# Designing a minibinder for an ArsR-type helix-turn-helix protein

Our target, an HTH ArsR-type domain-containing protein from the TACK group: MTQHFAAATPLVLGISSPQHTELNQTTRANIYAYVESNPGVHFRGICEGLSLSVGMVQYHTGILAGAGFLTVYSDGKIQRFFISKRYSNRKMAIISLLRHKTAGSILKIISHKESVSHCDLAYQLGITSQGLTWQIHKLQKEGVVKESCDGLKLTYYINEQDVSTLRESIALVD

Our 72-residue starting binder: QRREYRRRLRIFFISARAALGEFFEDQAEDDKDNGGNGVSDEEIEEFLRFLEEQFRQFLRELRREIRRRRQQ

Modelled complex:
């Protein structure tokens, strides 16, 4: 029998009963481990992944964040969870982009092919050229995707400063 | 030719309508996967500004073509 225990905050230790302390520490340790294995997971993703109630996840993530074990990253309206002090702000931003369906797919395709034409990318994604232009516009504002005109062909590539970070991040979310 | 300009304008708006549909569909997929709260007014406004700039670029290109024809 293996007992799963992660570092708990000092504020949780010393509860009134050993059985309640052990169950709370086990649940909190499971949430911490889940975030560690799924960087950038959002609140509902934790609830579903661990089959825990909204109240349980809210209580324990609040304690972990307040004690400095989790960082809450704002991805627009979505709150994403990371282990504190493990990822740079840029890596958290890139992991967060990968968590979006269309933007994530774009980044994976460009990273794998090193460069890709606009037409090929739209075709592979199954979206219109204009829909792709919108998605690329957002990724260019984030600074992760750049474009080049090689002859008469528009191509996209990953900003060289982000190539290794993106590759590492893809491995983390896959 | 007037028929050509009408065709180019129609193609632009068909493409813009398709992109609008894709914008909302992508937001709906993200809401399912990430627990979002639907499309915010801020996100809609950003998309509308994007469409405005695309239309301005389209008009600029059309004006350049008219100038080229006048010089021929």
């Amino acid at each position: 029998m293996t007992q799963h225990f992660a570092a708990a905050t000092p504020l949780v230790l010393g509860i009134s009963s050993p059985q309640h302390t052990e169950l709370n520490q086990t649940t909190r340790a499971n949430i911490y481990a889940y975030v560690e294995s799924n960087p950038g997971v959002h609140f509902r993703g934790i609830c579903e992944g661990l089959s825990l109630s909204v109240g349980m996840v809210q209580y324990h993530t609040g304690i972990l964040a307040g004690a400095g074990f989790l960082t809450v990253y704002s991805d627009g309206k979505i709150q994403r969870f990371f282990i504190s002090k493990r990822y740079s702000n840029r890596k958290m931003a890139i992991i967060s982009l990968l968590r979006h369906k269309t933007a994530g797919s774009i980044l994976k395709i460009i990273s794998h092919k090193e460069s890709v034409s606009h037409c090929d990318l739209a075709y592979q994604l199954g979206i219109t050229s204009q829909g792709l232009t919108w998605q690329i516009h957002k990724l260019q504002k984030e600074g992760v995707v750049k474009e080049s005109c090689d002859g008469l062909k528009l191509t996209y590539y990953i900003n060289e400063q982000d190539v290794s970070t993106l590759r590492e991040s893809i491995a983390l979310v896959d | 030719q007037r028929r050509e300009y009408r065709r180019r304008l129609r193609i632009f708006f068909i493409s813009a309508r398709a992109a609008l549909g894709e914008f909302f569909e992508d937001q709906a997929e993200d809401d399912k996967d990430n627990g979002g709260n639907g499309v915010s007014d801020e996100e809609i406004e950003e998309f509308l500004r994007f469409l405005e700039e695309q239309f301005r670029q389209f008009l600029r290109e059309l004006r350049r073509e008219i100038r080229r024809r006048r010089q021929q």

The site includes a target helix bearing Q130, W134 and K138, a stretch from R99 to T102, and nearby residues such as H42, K77 and T128. The binder meets it with two helices joined by a loop.

Every structure and binding effect here is computed; nothing is measured. We compare each candidate with the best design so far, which we call the template.

## 1. Position 22

With E to L at position 22, we'd expect much weaker binding. E22, in the binder's first helix, rests against the target's I127 and T128 and hydrogen-bonds to T128, backbone included. Leucine's side chain cannot make those bonds, which may explain why the complex can no longer be modelled reliably.

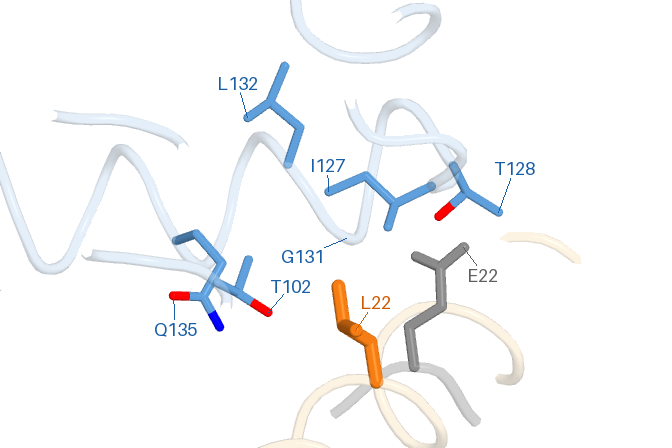
E to L at position 22 near the target's I127 and T128, with the old side chain gray, the new one orange and target residues blue. Here and below, any dashes link polar atoms that lie close in one sampled model; a bond that most other predictions lack is treated as absent in the text.

## 2. Positions 23, 27 and 50

Under F to L at position 23, Q to R at 27 and F to Y at 50, predicted affinity goes down. L23 only grazes the target's W134, where phenylalanine sat snugly, and R27 brings positive charge near the target's K138. Either could hurt. On the second helix, Y50 keeps the old packing and adds a hydrogen bond to W134's backbone.

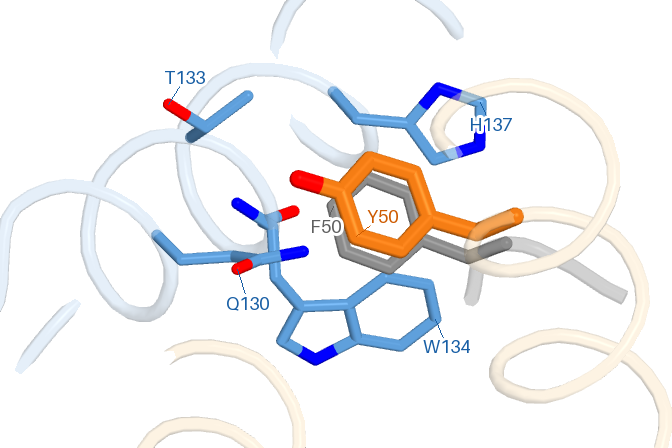
F to Y at position 50, with the target's T133, W134 and H137.

## 3. Position 40

Applied to the template, S to D at position 40 is predicted to favor binding. This loop serine has no lasting contact, whereas aspartate lies against the target's K77. The binder's E43 and E46 also gain salt bridges to K138. An acid plausibly suits these lysine-rich surroundings, and we carry D40 forward.

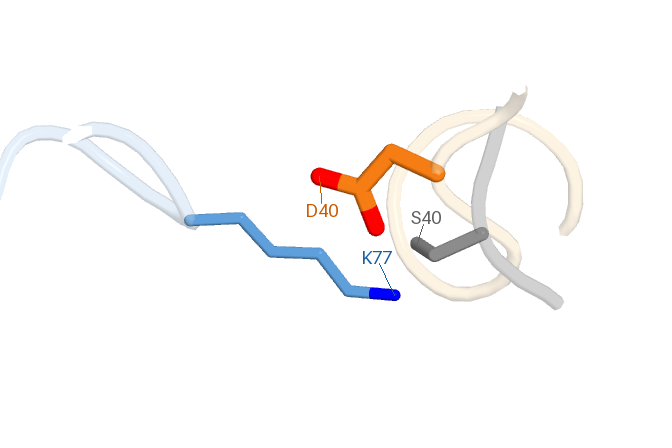
S to D at position 40, with the target's K77.

## 4. Position 54

For Q to N at position 54, we'd expect weaker binding. From the second helix, glutamine brushes the target's Q130 and T133; the shorter asparagine brushes only Q130. Such faint contacts hardly explain the drop.

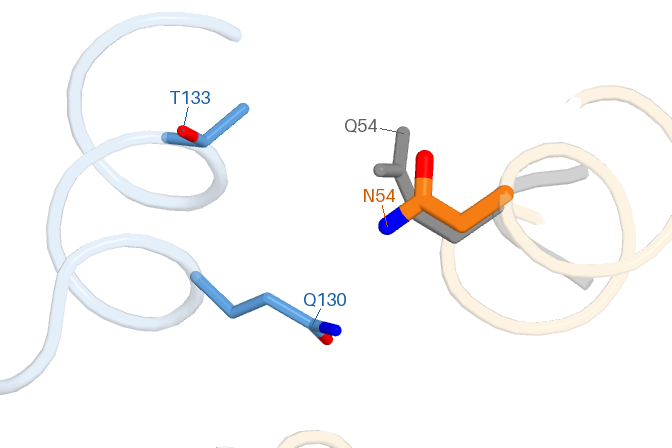
Q to N at position 54, with the target's Q130 and T133.

## 5. Position 30

Under D to N at position 30, predicted affinity holds steady. Both residues hydrogen-bond to the target's H100 and the backbone of K101, though asparagine loses the packing against H100. The charge seems dispensable. Our template is unchanged.

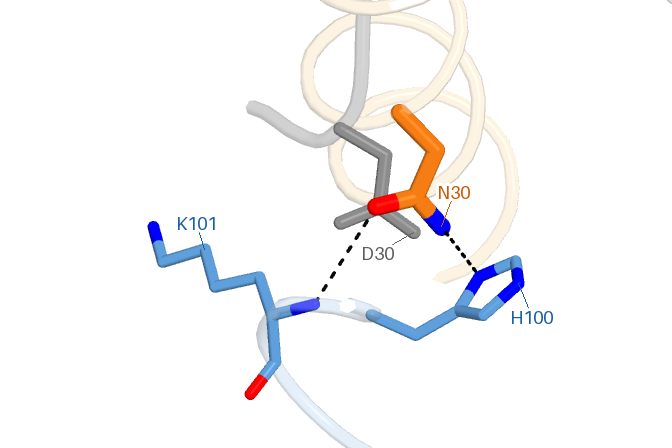
D to N at position 30, with the target's H100 and K101.

## 6. Positions 34, 35 and 47

Together, N to D at position 34, G to Q at 35 and F to A at 47 strongly disfavor binding in the prediction. N34, ending the first helix, hydrogen-bonds to the target's H42, R80 and R99; aspartate gives these up and leans on the target's F43. Position 35 loses its backbone bond to H42, while A47 still meets W134. The disrupted bonds are a likely cause, but no swap is isolated.

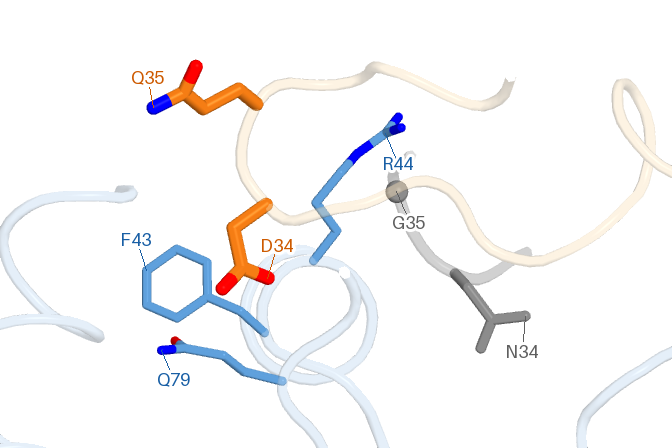
N to D at position 34 and G to Q at 35 near the target's F43, R44 and Q79, with the old binder laid onto the new pose.

## 7. Position 33

With D to M at position 33, we'd expect stronger binding. Aspartate just skims the target's H42, but methionine packs against K101. Lysine has a long hydrocarbon stem, which a flexible, nonpolar neighbor may cover well. Although the binder's E46 loses its salt bridge to K138, M33 joins the template.

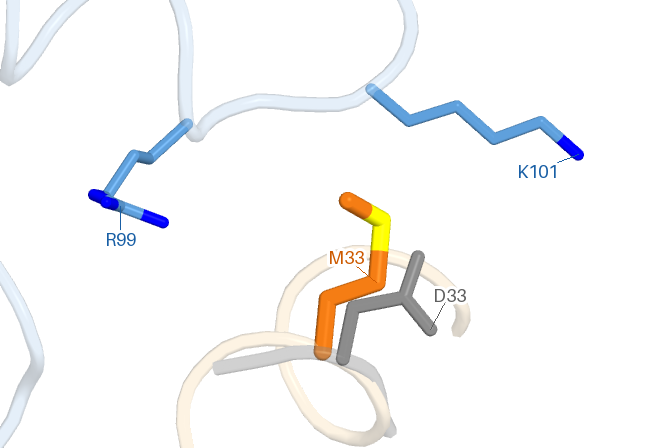
D to M at position 33, with the target's R99 and K101.

## 8. Positions 15, 31 and 32

Under S to D at position 15, D to L at 31 and K to G at 32, modelled affinity barely moves. All three new residues, on the first helix, touch the target only lightly. The binder's M33 leaves K101 and bonds through its backbone to H42, while N34 and G35 each lose a bond. These changes may offset one another, and we keep the template.

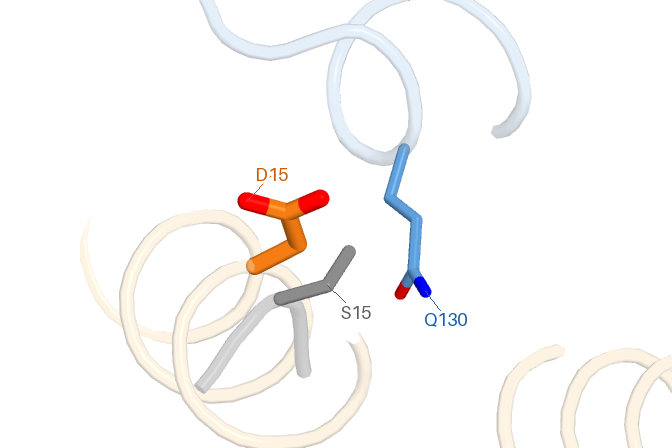
S to D at position 15, with the target's Q130.

## 9. Position 47

F to M at position 47 is predicted to be binding-neutral. Both side chains reach from the second helix to the target's W134, so an aromatic ring appears optional here. F47 stays.

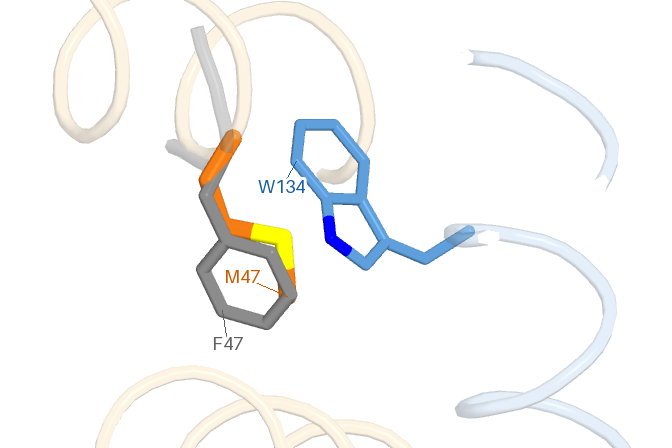
F to M at position 47, with the target's W134.

## 10. Position 29

For E to A at position 29, we'd expect binding on par with the template's. At this stage, E29 lies against the target's K101 without a salt bridge. Alanine preserves the contact, suggesting little depends on the acid. E29 stays.

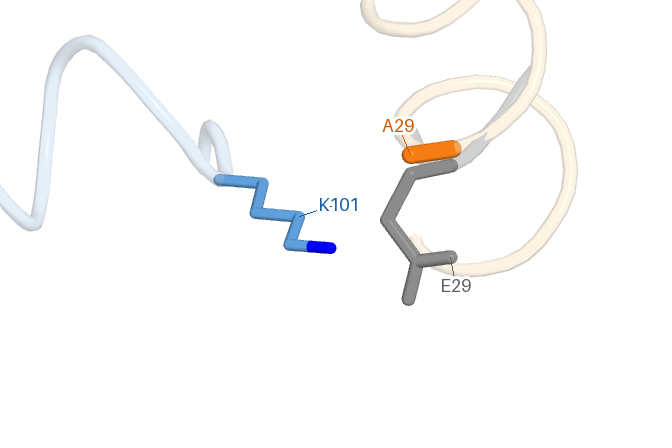
E to A at position 29, with the target's K101.

## 11. Positions 12, 15 and 53

Under F to M at position 12, S to D at 15 and E to R at 53, predicted affinity falls. Positions 12 and 15 skim the target's Q130 before and after, and 53 has no stable contact either way. The contacts leave this result unexplained.

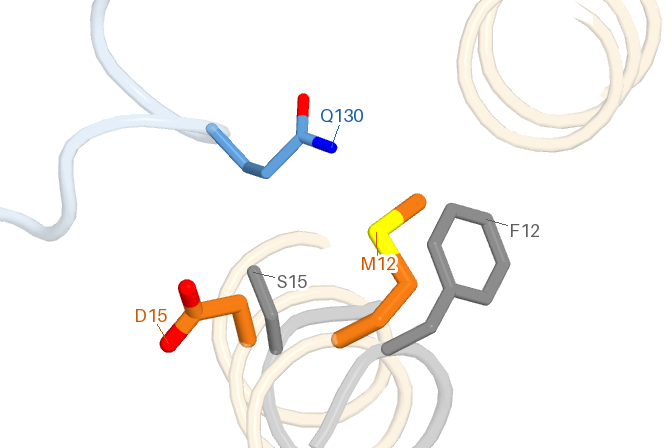
F to M at position 12 and S to D at 15, with the target's Q130.

## 12. Position 29

E to D at position 29 neither favors nor disfavors predicted binding. Aspartate keeps the packing on the target's K101 and adds a salt bridge. Exposed charge pairs often gain little, because water competes for them. The template stands.

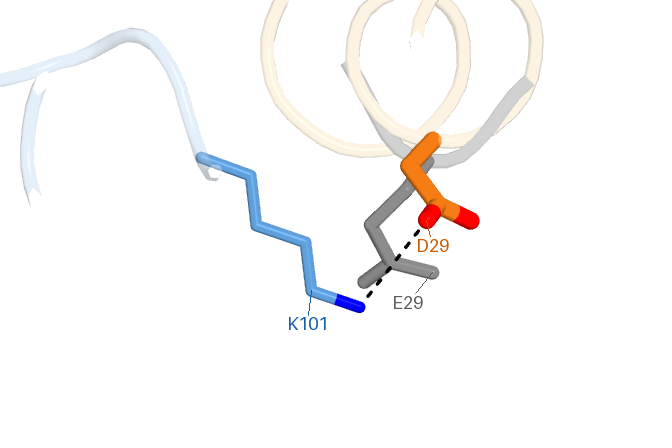
E to D at position 29, with the target's K101.

## 13. Positions 11, 30 and 52

With I to D at position 11, D to N at 30 and E to A at 52, we'd expect tighter binding. Positions 11 and 52 make no lasting target contact, before or after. N30 retains its packing on the target's H100 and its bond to K101's backbone, but loses the bond to H100.

Elsewhere, the binder's D26 gains a bond to T102's backbone, and E46 regains its salt bridge to K138. The swap at 30 was neutral alone on an earlier template, so the benefit may be indirect. We carry all three forward.

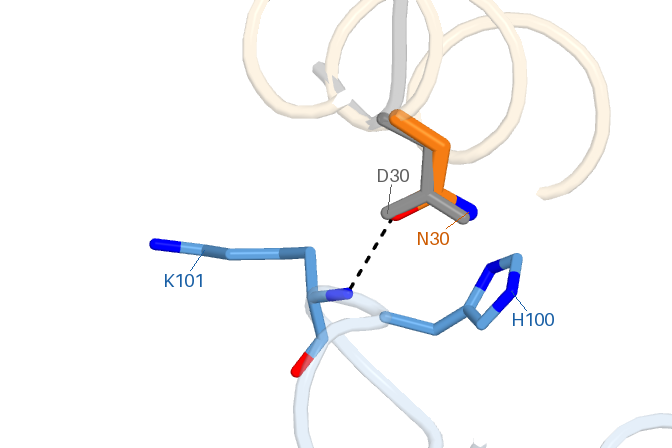
D to N at position 30, with the target's H100 and K101.

## 14. Positions 15, 21 and 38

Under S to D at position 15, G to P at 21 and G to S at 38, computed affinity stays level. D15 now nestles against the target's T128 and S129, bonding to the backbones of S129 and Q130. The other two stay clear of the target. Proline could strain the first helix and cancel a gain, but that is conjecture. We keep the template.

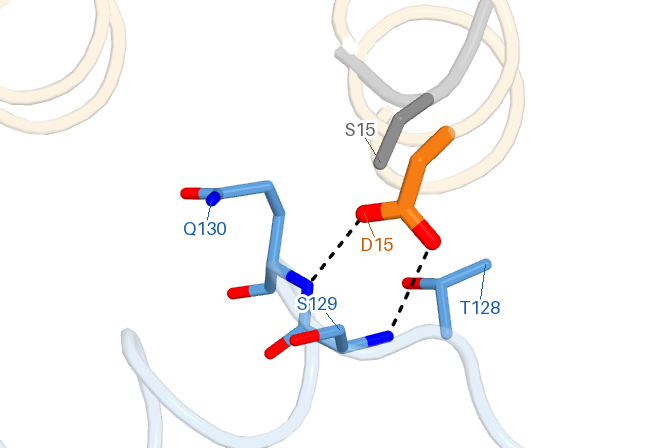
S to D at position 15, with the target's T128, S129 and Q130.

## 15. Positions 14, 27 and 32

Combining I to E at position 14, Q to E at 27 and K to G at 32 is predicted to disfavor binding. Neither glutamate finds a partner, and G32 merely grazes the target's I78. The binder's M33 loses K101, and N34 loses I78 and R80. Glycine might loosen this helix end, though candidate 8 tolerates it.

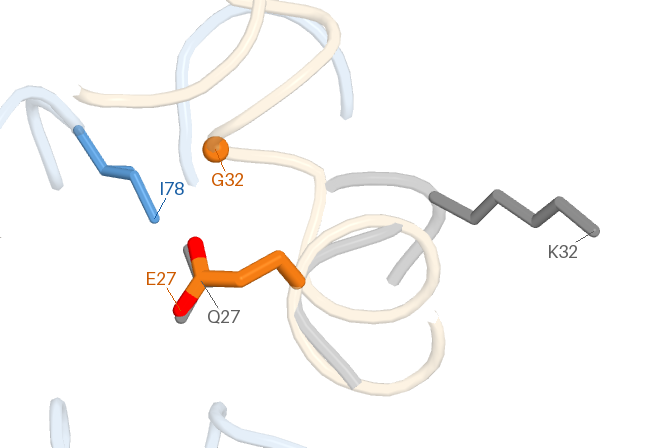
K to G at position 32 and Q to E at 27, with the target's I78 and the old binder laid onto the new pose.

## 16. Positions 22, 46 and 50

For E to L at position 22, E to N at 46 and F to R at 50, we'd expect far weaker binding. No dependable pose emerges. The swaps remove the acid that bonds to the target's T128, the acid that pairs with K138 and K141, and the ring against W134. Leucine at 22 is damaging by itself in candidate 1, so we cannot judge the others.

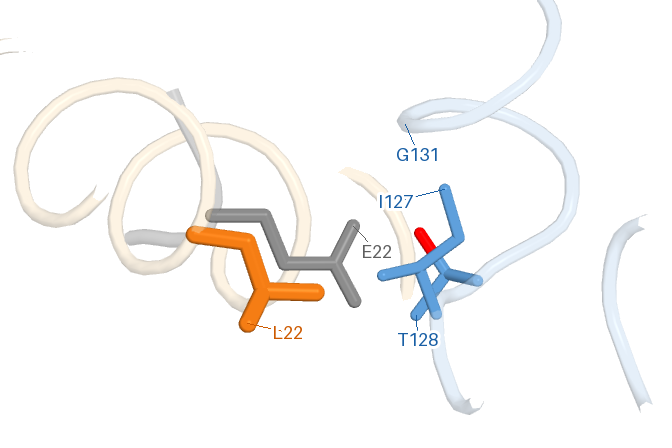
E to L at position 22 near the target's I127, T128 and G131, with the variant laid onto the earlier design's pose.

## 17. Positions 15, 16 and 22

Under S to A at position 15, A to G at 16 and E to F at 22, predicted affinity drops sharply. F22 packs against the target's T102 and I127 but makes no bonds to T128. A15 settles against Q130, while G16 loses the backbone bond to that residue. As with leucine, nonpolar bulk seems a poor substitute at 22, though the other swaps may contribute.

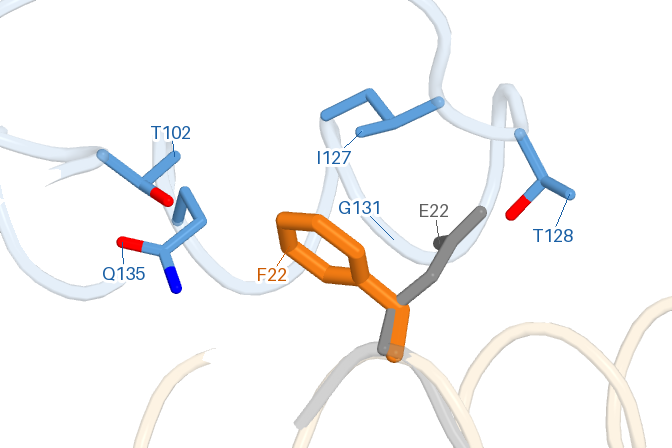
E to F at position 22, with the target's T102, I127 and T128.

## What this target wants

Candidate 13 is our best design, with a confidently modelled interface and much stronger predicted binding than the start: QRREYRRRLRDFFISARAALGEFFEDQAENDKMNGGNGVDDEEIEEFLRFLAEQFRQFLRELRREIRRRRQQ

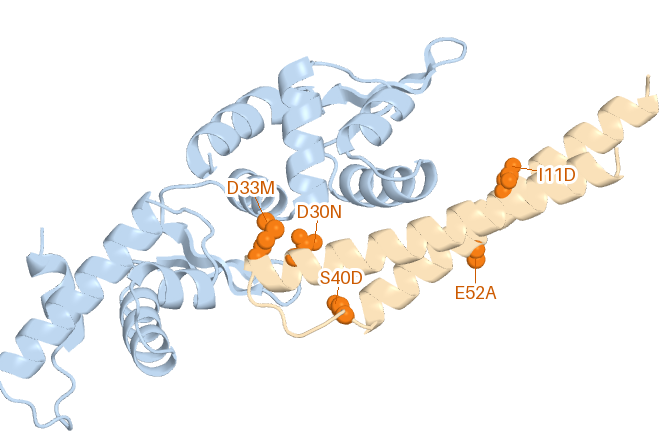
The final complex, with the target pale blue, the binder pale orange and side chains that differ from the start as orange spheres.

The predictions favor glutamate at binder position 22, hydrogen-bonded to the target's T128. They also favor methionine at 33 against K101 and aspartate at 40 beside K77. Position 29 is forgiving, and 30 accepts aspartate or asparagine.

Other contacts look worth preserving, though they are not tested singly. The binder's D26 bonds to T102 and Q135, N34 bonds to R80 and R99, and E43 and E46 supply acids for the lysines around K138. The binder's F23 and F50 pack around the target's W134, joined by position 47, where methionine also serves.

Above all, the predictions argue against a nonpolar side chain at 22. They also discourage shortening Q54 and, more tentatively, placing positive charge near the target's K138 or disturbing the bonds at binder positions 34 and 35.